# Mutating a nanobody against RsfS

The target was the ribosomal silencing factor RsfS from Bacillota: MTSLELAKEAVQILDKKKGMDLKLIGIRDISVLADYFVIATGTSSTHVKALADEVEFQLKERHSIATEHTEGYRSNSWILLDYGNVIVHVFTEESRAFYDLDRLWQDGETVDITEILKANEE

The starting nanobody, numbered sequentially rather than by an antibody scheme, was: QLQLVETGGGLVKPGGSLRLSCVVSGFTSELPLNAWVRQAPGKELEWVSDILLNGLLIYYADSVKGRFTISTDNAKNTLYLQMSSLKPEDTAVYYCARKETEGDEPKAYWGQGTQVTVSS

Modelled complex:
């Protein structure tokens, strides 16, 4: 499965689990280490953990794909799931504001996820 | 205790180069975001550069793009800022900064600063 297909599937999983402020950003032109960031916000540390756990569970069940590296499960305020070319970030709203990472990916390519969000509504 | 110590500042002529170092010691978190921030005399703080996860993503302020390079050495717990083509406008106190989560709470840590002076 391509990096883009994996990233879109992570967005679908996060949206289905009620993740907020979802973004999919192409970073191939601004990083040599990865192709995509998937970004979501949870309403609490418990929700952030639930979102990250669901991504790991579903990608493992559907495709036998496991993370290469994870960070942030001690606090659940910012969890990072490293799938190699795709990096998934799940924040609380407070952590997303505190780390203020938008300037790091401001030159990345925002990928349209409208169809994924519409499919999950029904 | 987490501590950040900057070195490498000094007086340099316009067009010159300096390399700043920031050694991080003490307890460290799972998700470091490291930065160089400067304050020129009478000016507000300016975020010069950020580095995420040892180079996964890097930010540079427009005023330093192409002249400054941020990097890390995890084996030495050291953050670097390579500065070249220095201008009088780069004169400032330079701080290294680190954002991380300690316990349940995000915290920012700052070094004491190192003076860079660019003058004929």
């Amino acid at each position: 499965m391509t990096s883009l297909e994996l990233a879109k599937e992570a967005v679908q999983i996060l949206d289905k689990k009620k993740g907020m402020d979802l973004k999919l950003i192409g970073i191939r032109d601004i990083s040599v280490l990865a192709d995509y960031f998937v970004i979501a916000t949870g309403t609490s540390s418990t929700h952030v953990k639930a979102l990250a756990d669901e991504v790991e569970f579903q990608l493992k069940e559907r495709h036998s794909i496991a993370t290469e590296h994870t960070e942030g499960y001690r606090s659940n305020s910012w969890i990072l799931l490293d799938y190699g070319n795709v990096i998934v970030h799940v924040f609380t709203e407070e952590s997303r504001a505190f780390y203020d990472l938008d300037r790091l990916w401001q030159d990345g390519e925002t990928v349209d996820i409208t169809e994924i969000l519409k499919a999950n509504e029904e | 205790q987490l501590q950040l110590v900057e070195t490498g500042g000094g007086l340099v002529k316009p067009g010159g180069s300096l390399r700043l170092s920031c050694v991080v010691s003490g307890f460290t978190s799972e998700l470091p975001l490291n930065a160089w921030v400067r304050q020129a005399p009478g000016k507000e703080l300016e975020w010069v550069s950020d580095i995420l996860l040892n180079g996964l993503l890097i930010y540079y302020a427009d005023s330093v793009k192409g002249r400054f390079t941020i990097s890390t050495d995890n084996a030495k717990n050291t953050l670097y800022l390579q500065m070249s083509s220095l201008k009088p406008e780069d004169t400032a106190v330079y701080y290294c900064a680190r954002k991380e989560t300690e316990g349940d709470e995000p915290k920012a840590y700052w070094g004491q600063g190192t003076q860079v002076t660019v003058s004929s």

All structures were computed, and every outcome came from comparing predicted interfaces rather than from measurement.

## Candidate 1

Leu56→Phe, Leu57→Met and Ala108→Phe gave weaker predicted binding than the starting nanobody, which remained the reference. In CDR2, Leu56 had rested against target Leu33 and Phe37, with a backbone hydrogen bond to Ser31, whereas Phe56 met target Leu80 instead. Met57 reached target Leu101 but gave up Ile30 and Trp105, and Phe108 found no steady partner. The leucines probably fitted this hydrophobic patch better.

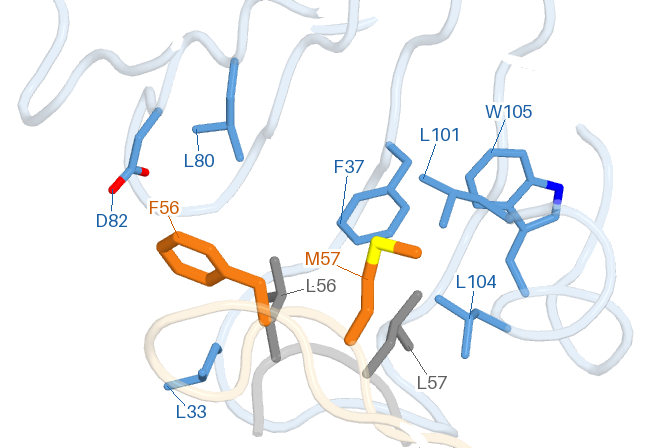
Leu57→Met and Leu56→Phe, with old side chains in gray, new ones in orange, and target residues including Leu33, Phe37, Leu80 and Leu104 in blue. Each close-up shows one of several predicted models, with close polar atoms joined by dashes; the discussion ignores those that don't recur across predictions.

## Candidate 2

With Glu30→Tyr, Leu56→Tyr, Thr101→Val and Pro106→Trp, predicted binding was much weaker. The nanobody could not be placed reliably, so its new contacts were unknown. The mutations removed the carboxylate that paired with target Arg74 and the hydroxyl that bonded to target Ser77 and Tyr99, while adding three bulky aromatics. Any of these could have contributed.

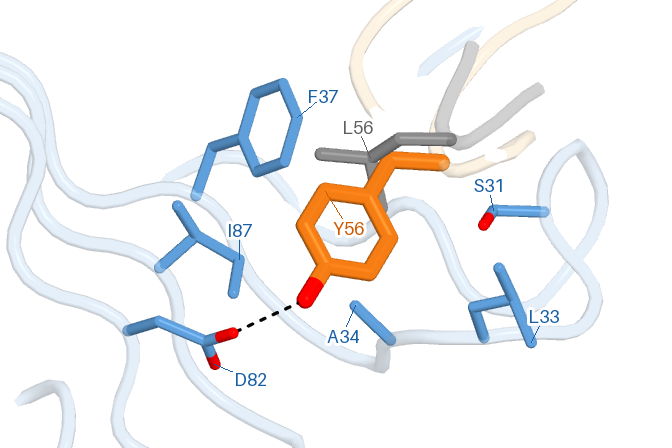
Leu56→Tyr beside target Ser31, Leu33 and Phe37.

## Candidate 3

Combining Asp50→Asn, Gly55→Val, Leu57→Ile and Thr101→Phe weakened predicted binding. Neutral Asn50 lost the salt bridge to target Arg103, Ile57 retained only target Phe37, and the unchanged binder Leu56 let go of target Ser31 and Leu33. Phe101 traded hydrogen bonds for packing along the target helix from Glu94 to Tyr99, which apparently did not make up for the loosened CDR2.

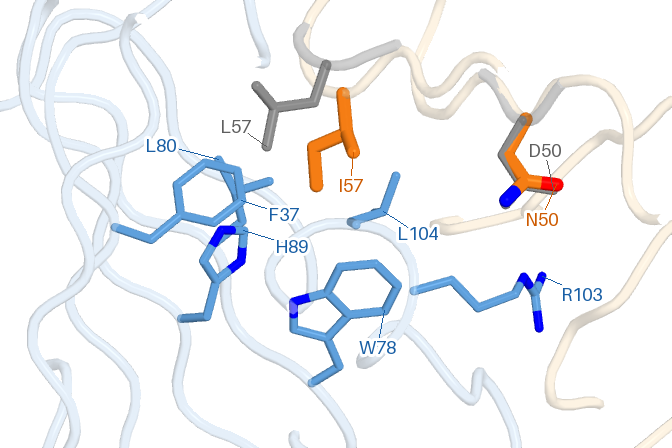
Leu57→Ile and Asp50→Asn near target Phe37, Arg103 and Leu104, with the old binder superimposed on the new pose.

## Candidate 4

The pair Asp50→Gly and Leu56→Ile was predicted to bind more weakly than the reference. No dependable pose emerged to show why. Glycine could not have kept the salt bridge to target Arg103, however, and a β-branched isoleucine may have sat less comfortably than leucine against target Leu33 and Phe37.

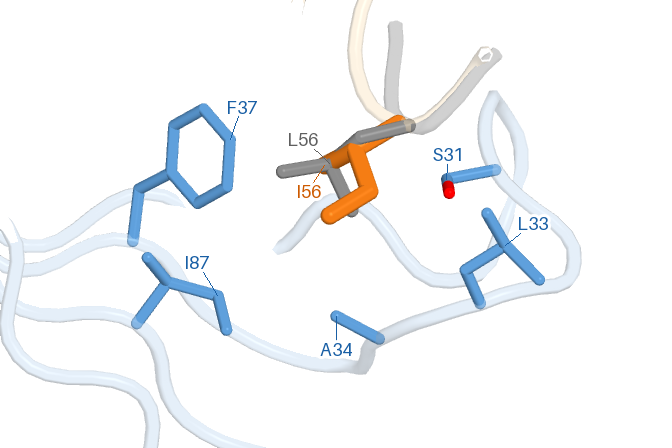
Leu56→Ile near target Ser31, Leu33 and Phe37, with the variant superimposed on the earlier design's pose.

## Candidate 5

Leu57→Tyr, Tyr59→Asp and Ala108→Ile made predicted binding far weaker and left the binding mode uncertain. In the reference, Leu57 nestled among target Ile30, Phe37, Leu104 and Trp105, while Tyr59 covered target Arg103 and Leu104. A polar ring at the first site and a short acid at the second plausibly spoiled this largely nonpolar packing.

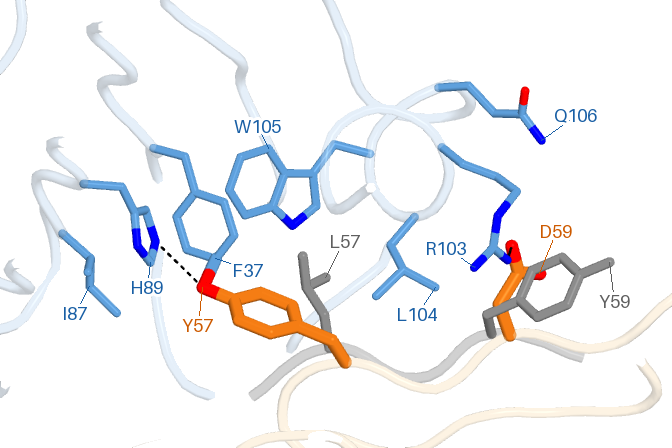
Leu57→Tyr and Tyr59→Asp with target Phe37, Arg103, Leu104 and Trp105.

## Candidate 6

After Glu30→Asp and Leu31→Gln in CDR1, predicted binding was weaker. The shorter Asp30 lost the salt bridge to target Arg74 and the hydrogen bonds to the Gly72 and Arg74 backbone, yet stayed near the negative charge of target Glu71. Gln31 gained a hydrogen bond to the backbone of target Trp78 but lost the leucine's hydrophobic contact with Leu80. Either mutation could have been responsible.

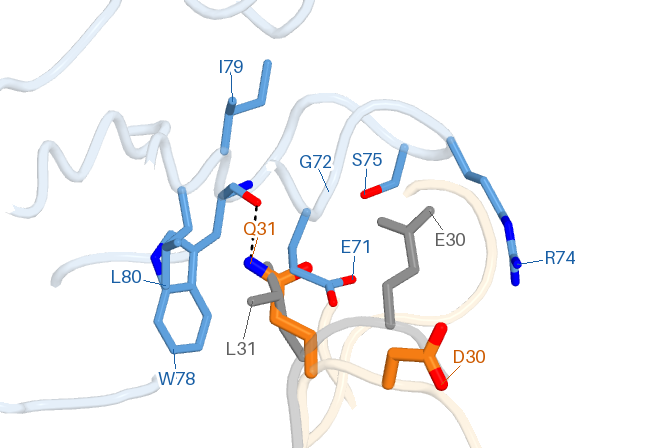
Leu31→Gln and Glu30→Asp alongside target Glu71, Arg74, Trp78 and Leu80.

## Candidate 7

This candidate carried Leu52→Ile, Gly55→Tyr, Leu56→Ile and Lys99→Ile, and its predicted binding was much weaker. The complex was too uncertain to interpret. Previously, Leu52 had leaned on target Trp78, and Lys99 had lain along target Phe98 and Tyr99 while donating a hydrogen bond to the Phe98 backbone. An isoleucine side chain cannot make that bond, though the CDR2 mutations may have mattered as much.

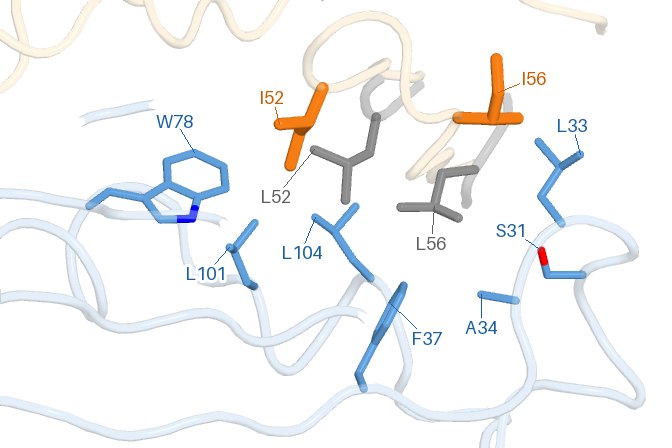
Leu56→Ile and Leu52→Ile among target Leu33, Phe37 and Trp78.

## Candidate 8

Glu30→Ser, Leu31→Phe, Leu52→Phe and Tyr59→Asp sharply weakened predicted binding, so the starting nanobody was still the reference. Without a trustworthy pose, the cause could only be inferred. Both leucines had touched target Trp78, where two phenyl rings might have been crowded, and the side chains that engaged target Arg74 and covered Arg103 were also gone.

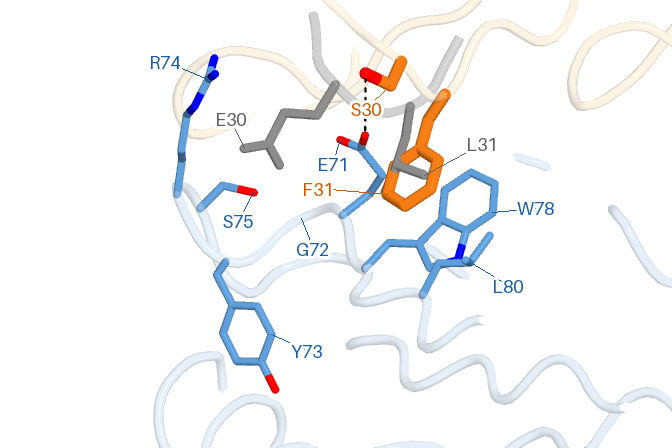
Leu31→Phe and Glu30→Ser next to target Glu71, Arg74, Trp78 and Leu80.

## Candidate 9

With Pro32→Gly and Pro106→Leu, predicted binding was stronger, and this became the reference. Pro106 in CDR3 had contacted only target Phe98, while leucine also reached Glu94 and Ser95 on the same helix. Gly32 merely grazed target Trp78 and Tyr99. Wider coverage of the helix was a likely explanation, although removing either proline could also have relaxed its loop. The gain came even though binder Glu30 lost its salt bridge to target Arg74.

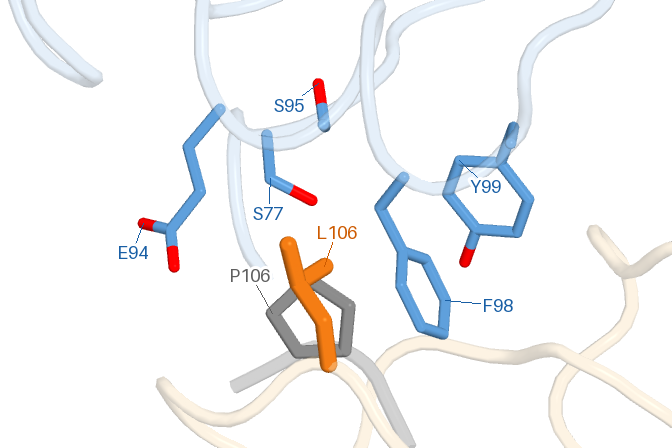
Pro106→Leu beside target Glu94, Ser95, Phe98 and Tyr99.

## Candidate 10

Thr101→Asp, Gly103→Asp and Asp104→Gly strengthened predicted binding, and all three were carried forward. The Thr101 side chain had hydrogen-bonded to target Ser77 and Tyr99. Asp101 bonded to target Ser75 and Ser77 and kept the backbone bond to Tyr99. A pair of serine hydroxyls suits a carboxylate well. Asp103 had no stable contact and Gly104 only brushed target Ser75, but moving the glycine may have helped shape the loop.

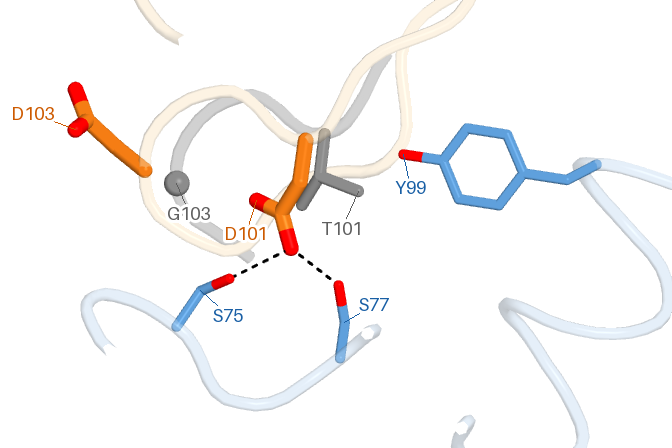
Thr101→Asp and Gly103→Asp with target Ser75, Ser77 and Tyr99.

## Candidate 11

Leu53→Ser, Ile58→Thr and Ala108→Glu left predicted binding essentially unchanged and were not kept. Ser53 gave up the contact with target Leu80, and position 58 remained marginal. Glu108 settled against target Phe98, while binder Lys65 formed a salt bridge with target Asp107. Either the gains and losses cancelled or none mattered much.

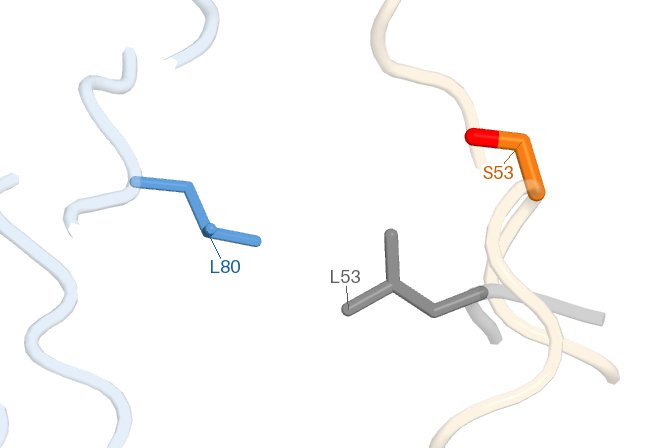
Leu53→Ser and target Leu80.

## Candidate 12

The reversion Leu106→Pro, together with Ala108→Glu, produced weaker predicted binding. Leu106 had by now spanned target Glu94, Ser95, Phe98 and Tyr99, whereas proline reached Phe98 alone. Glu108 again lay against target Phe98. Since that glutamate had been tolerated in candidate 11, the loss of the leucine was the likelier cause.

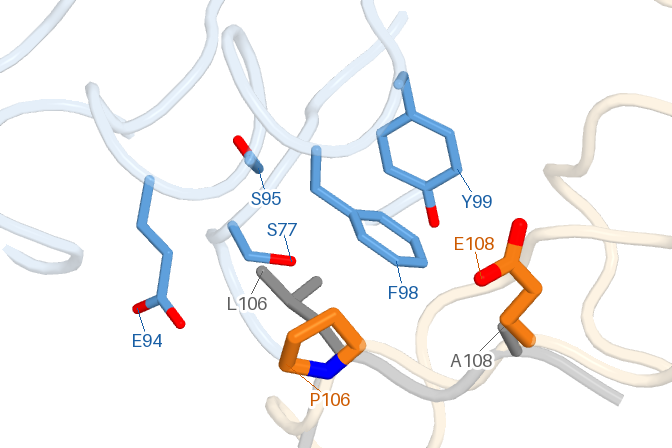
Leu106→Pro and Ala108→Glu near target Glu94, Ser95, Phe98 and Tyr99.

## Candidate 13

The pair Glu100→Gln and Ala108→Leu was predicted to bind more strongly and became the reference. Ala108 had hardly reached target Phe98, but leucine was long enough to pack against its ring. Gln100, like the glutamate before it, only skimmed target Phe98 and Tyr99. The added hydrophobic contact offered the simplest explanation, though removing a negative charge could also have helped.

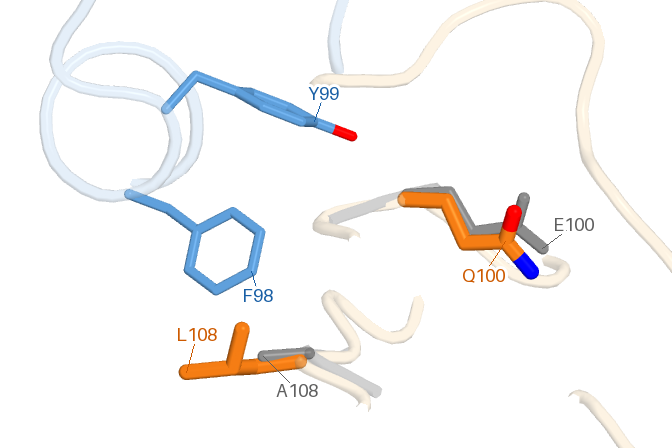
Glu100→Gln and Ala108→Leu beside target Phe98 and Tyr99.

## Candidate 14

After Tyr59→Arg and Lys107→Asp, predicted binding was far weaker. Arg59 still touched target Leu104 but no longer packed against Arg103, and binder Leu53 slipped off target Leu80. Bringing a positive charge toward the target's arginine was probably unfavorable. Position 107 stayed at the fringe of target Phe98, although an effect of its charge reversal could not be excluded.

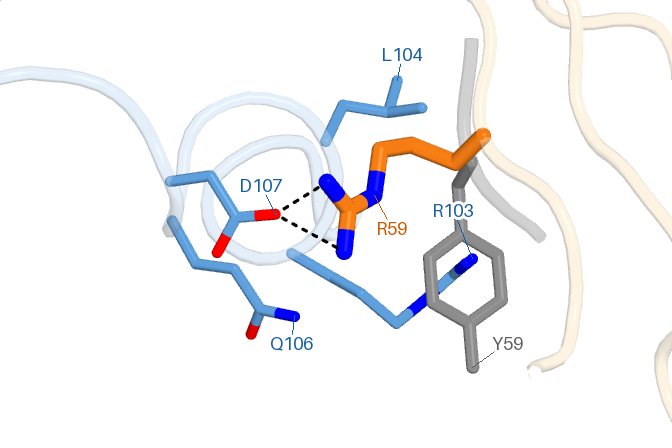
Tyr59→Arg with target Arg103, Leu104, Gln106 and Asp107.

## Candidate 15

Asn34→Asp and Leu53→Gly made no appreciable difference to predicted binding, and the reference stood. Position 34 had no persistent target contact in either form, while glycine removed the packing against target Leu80. Together with candidate 11, this suggested that binder Leu53 contributed little despite touching the target.

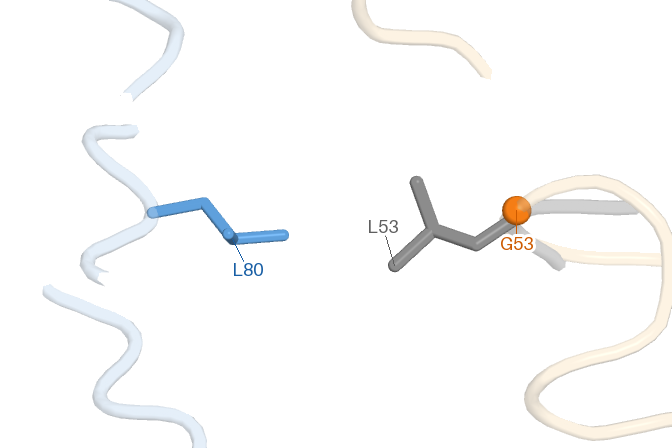
Leu53→Gly and target Leu80.

## Candidate 16

Combining Thr28→Ile, Gly32→Tyr, Glu102→Asp and Lys107→Val gave stronger predicted binding and a new reference. The contacts did not explain it. Positions 28 and 102 still had no steady partner, and Tyr32 and Val107 only brushed target Trp78 and Phe98, respectively. Binder Leu52 even lost contact with target Leu104, as did binder Leu53 with target Leu80. An indirect effect on loop conformation was possible.

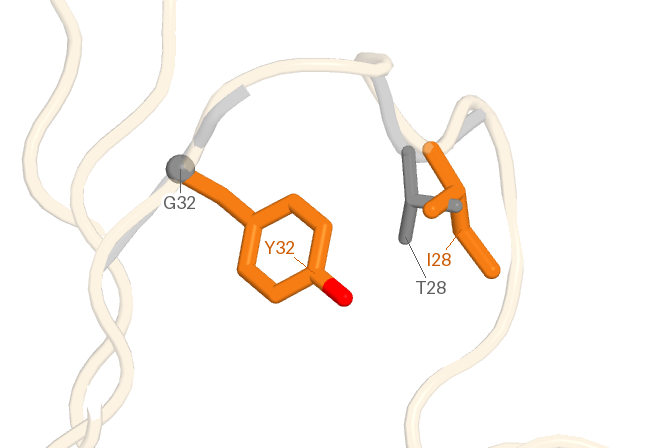
Gly32→Tyr and Thr28→Ile, with no target residue near enough to be drawn.

## Candidate 17

With Asp50→Tyr and Leu106→Phe, predicted binding became weaker. Tyr50 lay against target Arg103 but could not replace the salt bridge. Phe106 picked up target Ser77 and lost Tyr99, and the nearby binder Leu108 came away from target Phe98. The missing charge pair, a ring too bulky for its site, or both could have accounted for the decline.

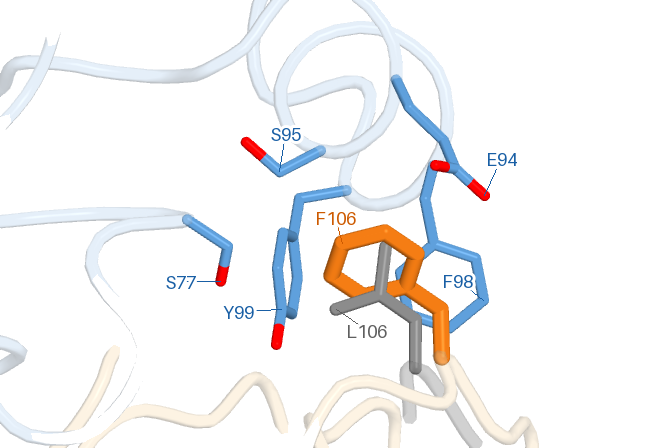
Leu106→Phe among target Ser77, Glu94, Ser95, Phe98 and Tyr99.

## Candidate 18

Leu57→Trp, Asp101→Arg and Leu106→Thr led to much weaker predicted binding. Trp57 kept the leucine's partners and added target Ile27 and a hydrogen bond to the Leu104 backbone. Arg101, however, kept the hydrogen bond to target Ser77 while losing those to Ser75 and Tyr99, and Thr106 no longer reached target Glu94 or Ser95. The CDR3 losses seemed to outweigh anything the tryptophan offered.

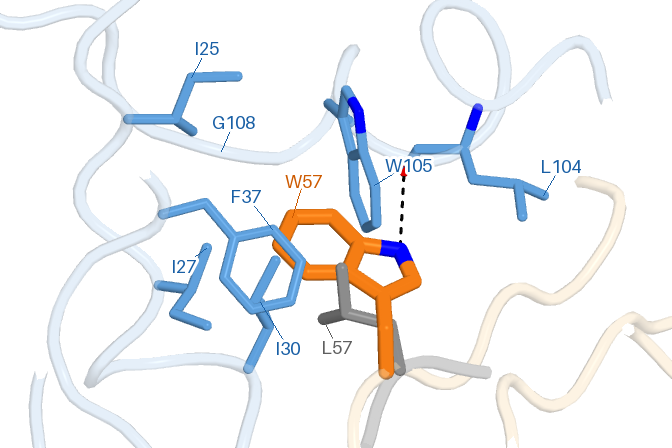
Leu57→Trp amid target Ile27, Ile30, Phe37, Leu104 and Trp105.

## What RsfS wants from a binder

Candidate 16 was the best design, with a confidently modelled interface and far stronger predicted binding than the start. It had accumulated Thr28→Ile, Pro32→Tyr (by way of glycine), Glu100→Gln, Thr101→Asp, Glu102→Asp, Gly103→Asp, Asp104→Gly, Pro106→Leu, Lys107→Val and Ala108→Leu.

Its sequence was: QLQLVETGGGLVKPGGSLRLSCVVSGFISELYLNAWVRQAPGKELEWVSDILLNGLLIYYADSVKGRFTISTDNAKNTLYLQMSSLKPEDTAVYYCARKQDDDGELVLYWGQGTQVTVSS

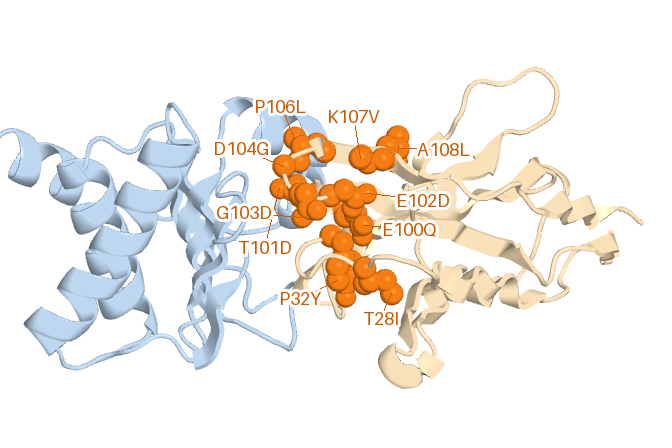
The whole final complex, with the target in pale blue, the binder in pale orange and side chains that differ from the start as orange spheres.

Because mutations always came in groups, preferences at single positions remained inferences. The predictions favored preserving the core of CDR2: Leu56 and Leu57 on the hydrophobic patch around target Phe37, Asp50 paired with target Arg103, and Tyr59 across target Arg103 and Leu104. They also favored retaining Leu31 and Leu52 against target Trp78, and Lys99 along target Phe98 and Tyr99.

The room for improvement appeared mainly in CDR3. There the predictions favored medium-sized aliphatic side chains, with leucines at 106 and 108 against the target helix bearing Phe98, and a short hydrogen-bond acceptor, Asp101, at target Ser75 and Ser77. In the final model, binder Asp103 supplied the salt bridge to target Arg74 that binder Glu30 had originally made. Binder Leu53 seemed dispensable.

The predictions disfavored combinations that removed the acid at binder position 50, put either charge at 59, replaced the leucines at 56 or 57 even with other hydrophobic residues, or made 106 smaller or aromatic.